Student: What surface of the target does this antibody cover?

Tutor: The target is a barstar (barnase inhibitor) domain-containing protein from Actinomycetes. The antibody Fv mainly covers a helix near its C-terminus and the loop and strand that follow. Structures and outcomes alike are computed predictions, with nothing measured at the bench.

Student: Here is the target sequence: MTTTYTVDGRRVVDRDSFYAELGRAVNGPGGYFGGNLDALVDCLRGGFGTPEDEPFDFRITHADDVRTALGPKLYAEVVDVFATSGVPLQTA

And here is the starting antibody: VH: EVQLVESGGGLVKPGGSLRLSCAASGFEIEYQAMHWVRQTPEKRLEWVATIRVIRSQTYFPDSVKGRFTISRDNAKNSLYLQMNSLRAEDTAVYYCARDIPPVNDDVGQAMDVWGQGTTVTVSS VL: DIVMTQTPLSLSVTPGQPASISCKSSQRLVNRNGNTFLNWYLQKPGQSPQLLIYYISNRFSGVPDRFSGSGSGTDFTLKISRVEAEDVGVYYCMQVLNNIITFGGGTKVEIK

Modelled complex:
Amino acid sequence: MTTTYTVDGRRVVDRDSFYAELGRAVNGPGGYFGGNLDALVDCLRGGFGTPEDEPFDFRITHADDVRTALGPKLYAEVVDVFATSGVPLQTA
Amino acid sequence: EVQLVESGGGLVKPGGSLRLSCAASGFEIEYQAMHWVRQTPEKRLEWVATIRVIRSQTYFPDSVKGRFTISRDNAKNSLYLQMNSLRAEDTAVYYCARDIPPVNDDVGQAMDVWGQGTTVTVSS
Amino acid sequence: DIVMTQTPLSLSVTPGQPASISCKSSQRLVNRNGNTFLNWYLQKPGQSPQLLIYYISNRFSGVPDRFSGSGSGTDFTLKISRVEAEDVGVYYCMQVLNNIITFGGGTKVEIK
């Protein structure tokens, strides 16, 4: 079974809360999973809470809220980081 | 709605150059990864270029690396393929394609929209 | 370089009968995060390719449930449970590994 980390888009109102929600999804409340695009790339390489030897993917719920909160450019850049890192991203 | 239209194909001699264009409508090319894929006369599909959203990073197979470049003009909503030092084996129909965005049960890393293609013939 | 080999090169199917297409890679397609990006496309006569299946087994929007994908490692399969006239064309598998893309050689499906 593939581990799926869920970002709740209702919790996302800006860039900082997006990364806070990523950190919560992977590492629990107050957890860390990046603070900018470069850090997110590093986290997706492994060693920051995701499984070492098992596949994982991410899901964003209420993705329209996240797009609004980040703006279209940053949202597209986030999506592309997942794609280029080889980590599936699903939105709803 | 979403549409890709290629142009710029034609007949060129070996060693020549050609620039292909791809006009996008129904979406903003700035926010999508984009690809060029060619189809040979034998009907094989060959990937030839990618431009990503992040840092506009580009990727090419070894067969065209150093000879082809990919770029886009966000103001014109257009994608380009510059082909230099053309060879007979570059003869193909060239398609531009959009990388799939993740929406409602869709997971990226696929090509969801393709143009109609433009034909490049490299011949003496 | 990764080589993607499709078999058969062509098949002729009676309408309503199943069809199965194999795609084999020269190396494992599992990336460092444990994921496999293996897709299937159909090119109908006179048309551009269209996406059918992505990430091994997910049907793209609007694709009928008679299409299914499966596989792992180096061996992948596209199945059509009941072939219909509109399924005629050439099927291609495609892999993405480390941002490098390779297509299979194609399988022509026709109605007999």

Tutor: Numbering runs sequentially along each chain. Antibody residues are marked heavy or light, and unmarked residues are the target's. Each candidate is compared with the parent, the best design so far.

Student: What happens with heavy Asp106 to Leu?

Tutor: The aspartate, in CDR-H3, only grazes target Leu89 and Gln90. This candidate outperforms the start in silico and becomes the parent. Leucine rests against Gln90, suggesting that a nonpolar side chain suits this strand better than an acid.

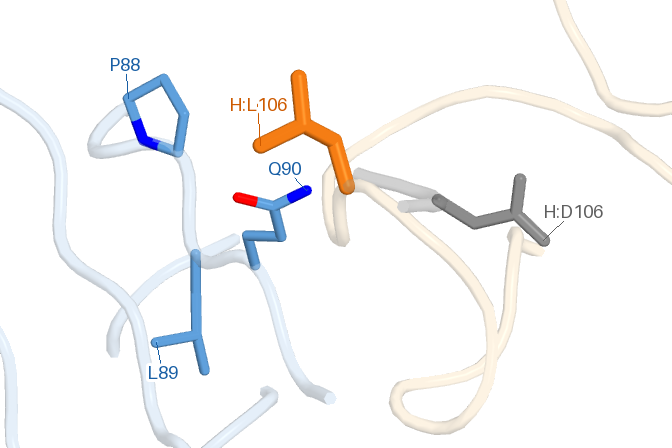
Heavy Asp106 to Leu beside target Pro88, Leu89 and Gln90, with the old side chain gray, the new one orange and target residues blue. Only one of the repeated predictions is pictured each time, with dashes for its possible hydrogen bonds; the text counts only contacts that most of the models share.

Student: And heavy Gly108 to Leu with light Asn33 to Asp?

Tutor: The glycine has no steady contact. The asparagine, in CDR-L1, hydrogen-bonds to the backbone of Leu44 and Ser85 and touches Phe56 and Val87. The calculation disfavors the pair. Leucine finds no partner, aspartate keeps only Phe56, and light Asn35 loses its bond to Phe56. Aspartate's side chain cannot donate hydrogen bonds as an amide does, which may contribute.

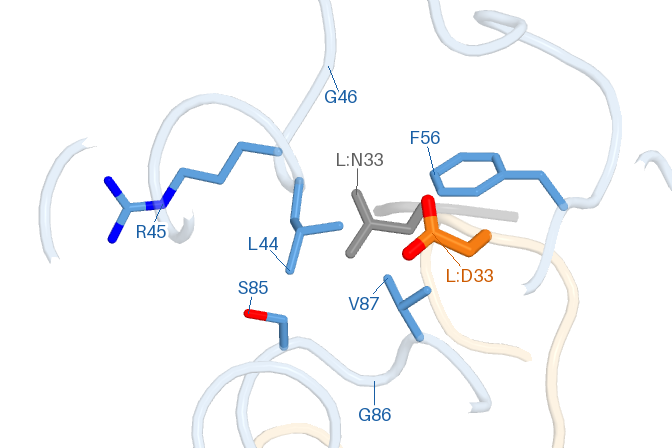
Light Asn33 to Asp, with target Leu44, Phe56, Ser85 and Val87.

Student: What about heavy Tyr31 to Val plus heavy Leu106 to Glu?

Tutor: The CDR-H1 tyrosine lies across Pro72, Lys73 and Ala76 on the helix, and the leucine meets Gln90. Together the swaps are predicted to be harmful. Valine reaches only Ala76 and glutamate just brushes Leu89, so lost packing at either site could be responsible.

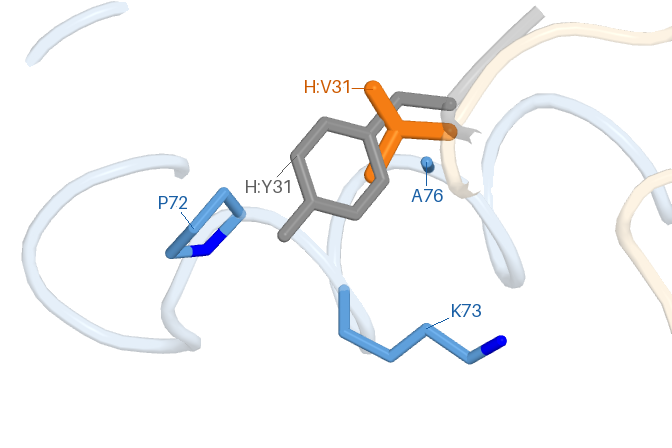
Heavy Tyr31 to Val, with target Pro72, Lys73 and Ala76.

Student: How does light Phe37 to Tyr fare?

Tutor: Phenylalanine sits against Gly86 and Pro88 in the target loop. The candidate underperforms in silico. Tyrosine bonds to the Ala83 backbone but leaves Pro88, and light Asn99 loses its bond to Thr84. Accommodating the hydroxyl probably shifts the ring.

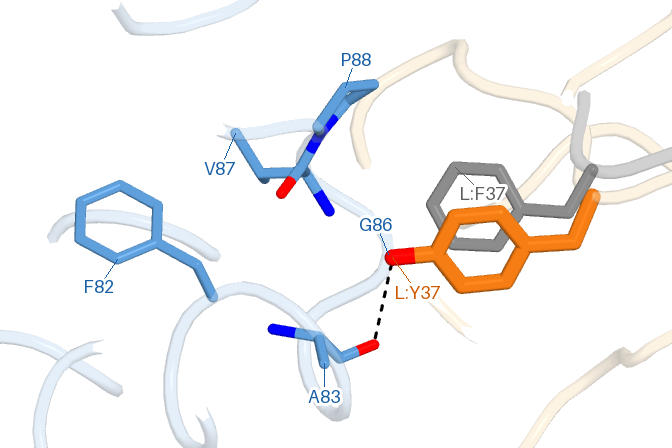
Light Phe37 to Tyr, with target Ala83, Gly86 and Pro88.

Student: What of heavy Gly108 to Arg with light Asn31 to Asp?

Tutor: The glycine has no regular partner, while the asparagine bonds to the Gly86 backbone. This pair is strongly disfavored by the calculation. Arginine reaches Ala83, but aspartate hardly meets Gly86, heavy Val107 loses its backbone bond and packing with Leu89, and light Asn33 leaves Val87. Added bulk, the missing donor or both may be to blame.

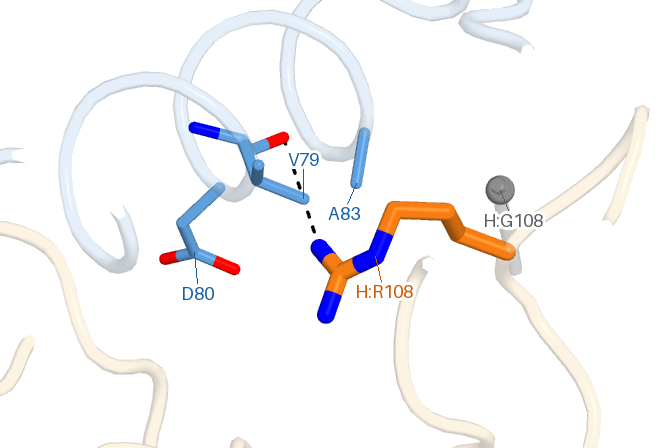
Heavy Gly108 to Arg, with target Val79, Asp80 and Ala83.

Student: And heavy Ala33 to Tyr with light Asn99 to Ser?

Tutor: Alanine skims Asp80, and the CDR-L3 asparagine touches Thr84 and bonds to its backbone. The candidate underperforms by a wide margin in silico. Its placement on the target is too uncertain for contacts to explain why.

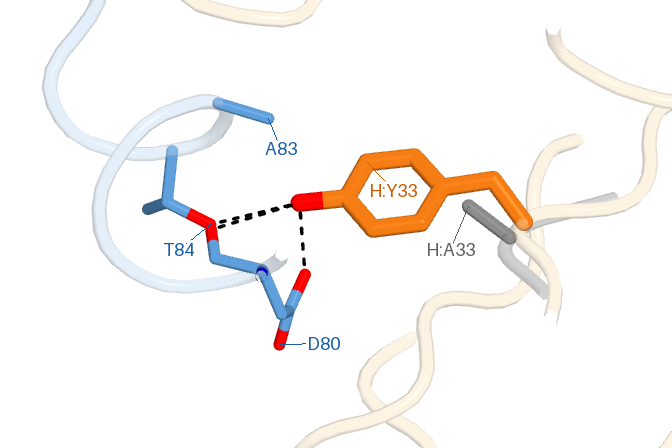
Heavy Ala33 to Tyr, with target Asp80, Ala83 and Thr84.

Student: What does light Asn99 to Phe do alone?

Tutor: It replaces that same partner of Thr84, and is predicted to be harmful. The ring touches Thr84 without the hydrogen bond, and light Asn35 loses its bond to Phe56. Packing alone seems a poor substitute for the amide.

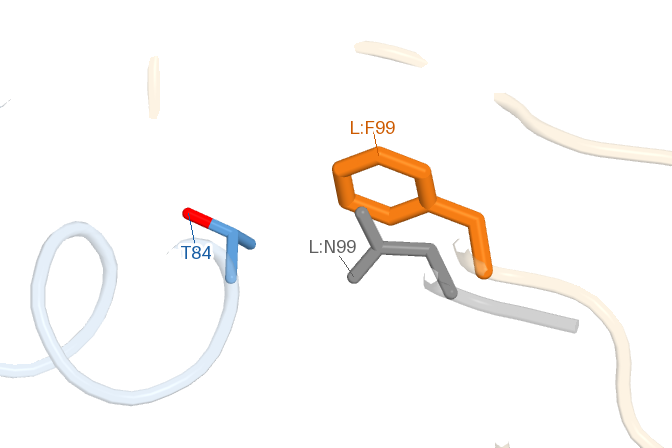
Light Asn99 to Phe, with target Thr84.

Student: How about heavy Val53 to Met?

Tutor: This CDR-H2 valine nestles against Ala76, Glu77 and Asp80, and its backbone bonds to Asp80. The calculation strongly disfavors the swap. Methionine keeps the bond but loses Glu77, as does heavy Ile54, while heavy Tyr31 loses Ala76. The longer side chain probably pushes its neighbors off the helix.

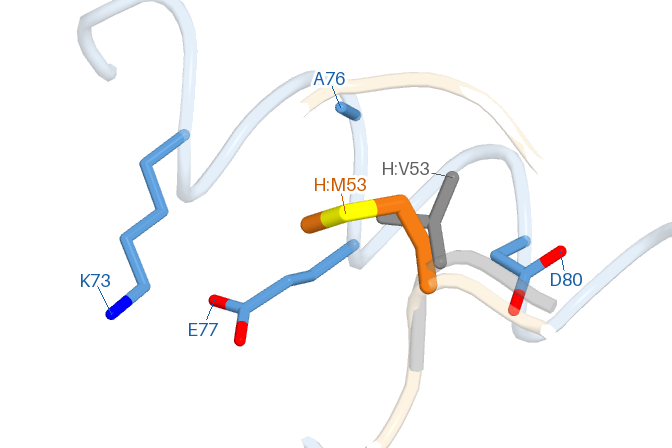
Heavy Val53 to Met, with target Ala76, Glu77 and Asp80.

Student: And light Asn33 to Tyr with light Tyr55 to Val?

Tutor: The asparagine bonds to Leu44 and Ser85, and the CDR-L2 tyrosine leans on Pro88. This candidate underperforms the parent in silico. The new tyrosine lies against Leu44, Phe56 and Val87, keeping the Leu44 bond but not the Ser85 one, and valine has no steady contact. Light Asn35 also loses its Phe56 bond, and light Asn99 its Thr84 packing. The losses apparently outweigh the ring's added contact.

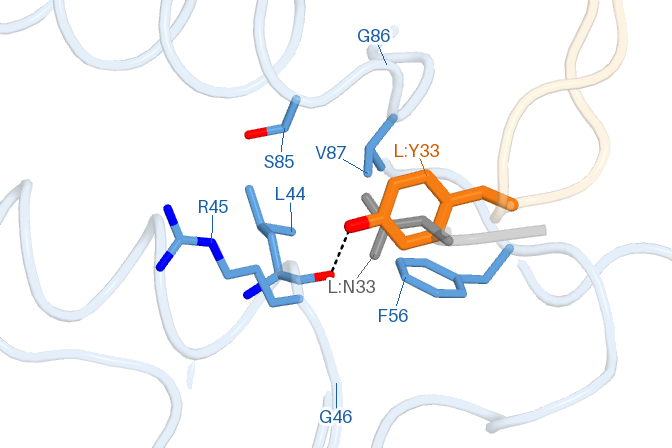
Light Asn33 to Tyr, with target Leu44, Phe56, Ser85 and Val87.

Student: What about heavy Leu106 to Glu with heavy Gln109 to Tyr?

Tutor: Leucine contacts Gln90, while glutamine touches Ala83 and bonds to its backbone. The combination is predicted to be harmful. Glutamate only grazes Leu89, and tyrosine meets Ala83 without the bond. Heavy Val107 gains Gln90 but loses its Leu89 backbone bond, and light Asn99 leaves Thr84. An acid may again suit the strand poorly, though neither swap is isolated.

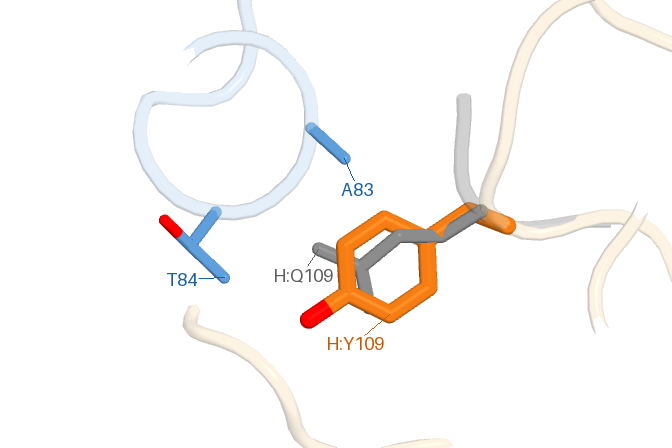
Heavy Gln109 to Tyr, with target Ala83 and Thr84.

Student: How do heavy Ala33 to Glu and heavy Ile54 to Leu fare together?

Tutor: Alanine lies near Asp80. Isoleucine touches Glu77, Asp80 and Val81, with a backbone bond to Asp80. The pair is disfavored by the calculation. Glutamate brings negative charge close to Asp80, and leucine keeps the bond but rests only against Glu77. Heavy Val53, heavy Gln109 and light Asn33 lose bonds to Asp80, Ala83 and Ser85, respectively. Repulsion and altered branching are both plausible causes.

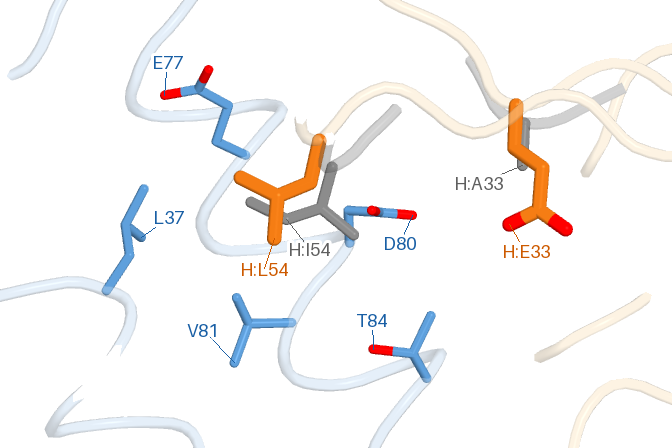
Heavy Ile54 to Leu and heavy Ala33 to Glu, with target Glu77, Asp80 and Val81.

Student: And heavy Pro102 to Gly with light Arg32 to Phe?

Tutor: Proline touches Val79 and Thr91 and bonds to Thr91 through its backbone. Arginine sits near the similarly positive Arg45. These swaps are predicted to be harmless, about level with the parent, which stays. Glycine bonds to Thr91 without the packing, phenylalanine lies against Arg45, and light Asn99 leaves Thr84. Relief of repulsion may offset the lost contacts.

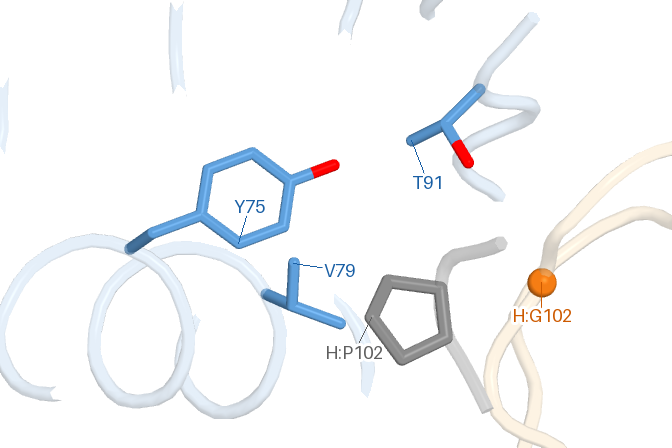
Heavy Pro102 to Gly, with target Tyr75, Val79 and Thr91.

Student: What about heavy Pro102 to Phe?

Tutor: Again the proline starts against Val79 and Thr91. The calculation is indifferent, so the parent stays. Phenylalanine touches Tyr75 and Val79, with backbone bonds to Tyr75 and Thr91, while light Asn33 loses its Ser85 bond. Every residue tried here bonds to Thr91 through its backbone, which may explain the tolerance.

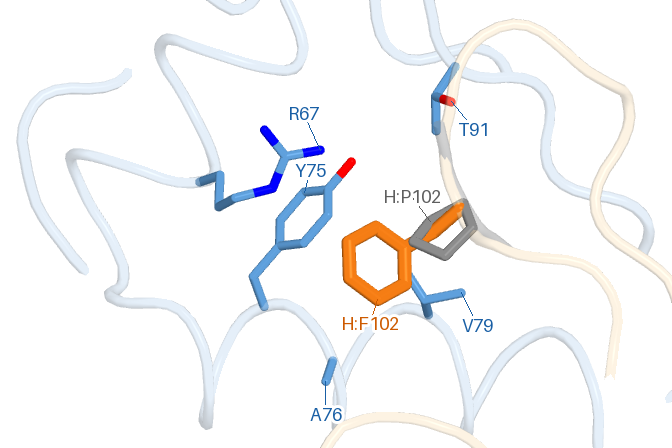
Heavy Pro102 to Phe, with target Tyr75, Val79 and Thr91.

Student: What of heavy Ile54 to Val with heavy Val107 to Tyr?

Tutor: Isoleucine covers Glu77, Asp80 and Val81. Valine touches Val79 and Leu89, pairing backbones with the latter. The calculation favors this candidate, and both swaps carry forward. Heavy Val54 gives up only Val81. Tyrosine keeps its Leu89 contacts and trades Val79 for Ala83, while heavy Leu106 gains Pro88. The loops may settle more comfortably, but neither swap can take sole credit.

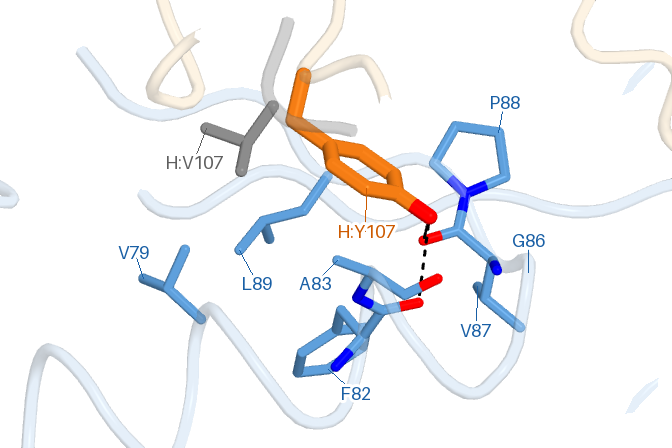
Heavy Val107 to Tyr, with target Val79, Ala83, Pro88 and Leu89.

Student: And heavy Arg52 to Asn with heavy Asp105 to Ile?

Tutor: Arginine touches Asp80 and Thr84 and forms a salt bridge with Asp80, while aspartate skims Gln90. The pair is predicted to be helpful and joins the parent. Asparagine still touches Asp80, isoleucine brushes Leu89, Gln90 and Thr91, and heavy Pro102 gains a backbone-to-backbone bond with Thr91. The salt bridge looks dispensable in this combination, perhaps because CDR-H3 pairs better with the strand.

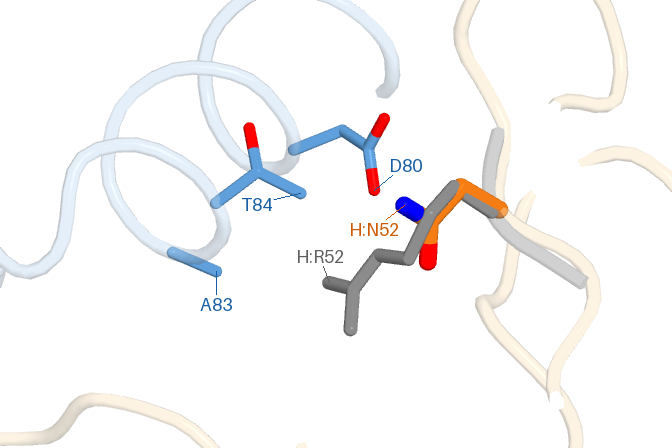
Heavy Arg52 to Asn, with target Asp80, Ala83 and Thr84.

Student: What happens with heavy Tyr107 to Val?

Tutor: In this parent, the tyrosine's only steady contact is its backbone bond with Leu89. Valine outperforms it in silico and is kept. That bond persists, heavy Leu106 gains Leu89 and Gln90, and light Asn35 bonds to Phe56 again. Valine's preference for an extended backbone may help. The earlier gain might therefore owe more to heavy Val54, though the surrounding sequence has since changed.

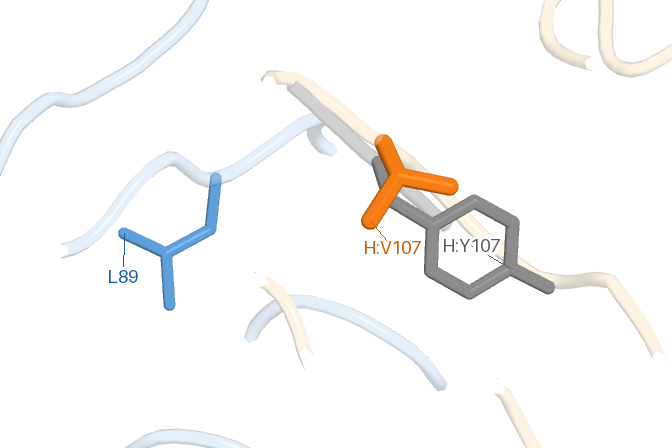
Heavy Tyr107 to Val, with target Leu89.

Student: How does light Asn35 to Phe fare?

Tutor: The asparagine bonds to the backbone of Phe56 and Gly86 and touches Pro88. The swap is predicted to be very harmful. Phenylalanine spreads over Thr2, Pro55, Phe56, Asp57 and Pro88 but makes neither bond. Heavy Pro102 loses Leu89 and its backbone pairing with Thr91, and heavy Asn104 loses its bond to Gln90. The bulky ring probably disturbs the seating of both chains.

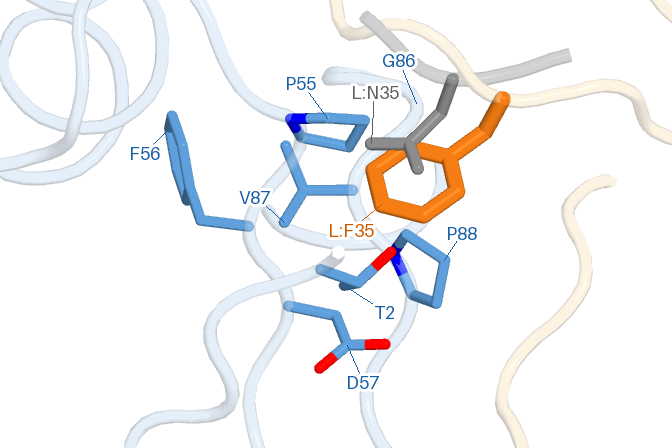
Light Asn35 to Phe, with target Pro55, Phe56, Asp57, Gly86 and Pro88.

Student: Which design ranks highest overall?

Tutor: The one with heavy Asn52, heavy Val54, heavy Ile105 and heavy Leu106, which far outperforms the start in silico: VH: EVQLVESGGGLVKPGGSLRLSCAASGFEIEYQAMHWVRQTPEKRLEWVATINVVRSQTYFPDSVKGRFTISRDNAKNSLYLQMNSLRAEDTAVYYCARDIPPVNILVGQAMDVWGQGTTVTVSS VL: DIVMTQTPLSLSVTPGQPASISCKSSQRLVNRNGNTFLNWYLQKPGQSPQLLIYYISNRFSGVPDRFSGSGSGTDFTLKISRVEAEDVGVYYCMQVLNNIITFGGGTKVEIK

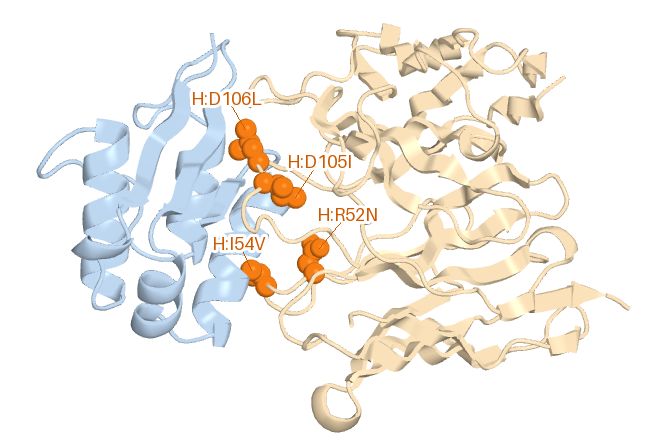
The whole final complex, with the target pale blue, the antibody pale orange and side chains that differ from the start as orange spheres.

Student: So what does this target want from a binder?

Tutor: Along the helix, the predictions favor designs with an aromatic heavy Tyr31 and compact heavy Val53 and heavy Val54, both valines bonding to Asp80 through their backbones. Modelled salt bridges flank them, from heavy Glu30 to Lys73 and from heavy Arg55 to Asp38.

Along the strand, they favor nonpolar heavy Leu106 and backbone bonds from heavy Pro102, heavy Asn104 and heavy Val107, with some freedom of side chain at the proline.

Around the loop, they favor small amides that bond to the target backbone, at light positions 31, 33, 35 and 99, with the rings of light Phe37 and light Tyr55 against Pro88. They disfavor candidates that replace those amides with acids or rings, lengthen heavy Val53, enlarge heavy Ala33 beside Asp80, or put an acid in place of heavy Leu106.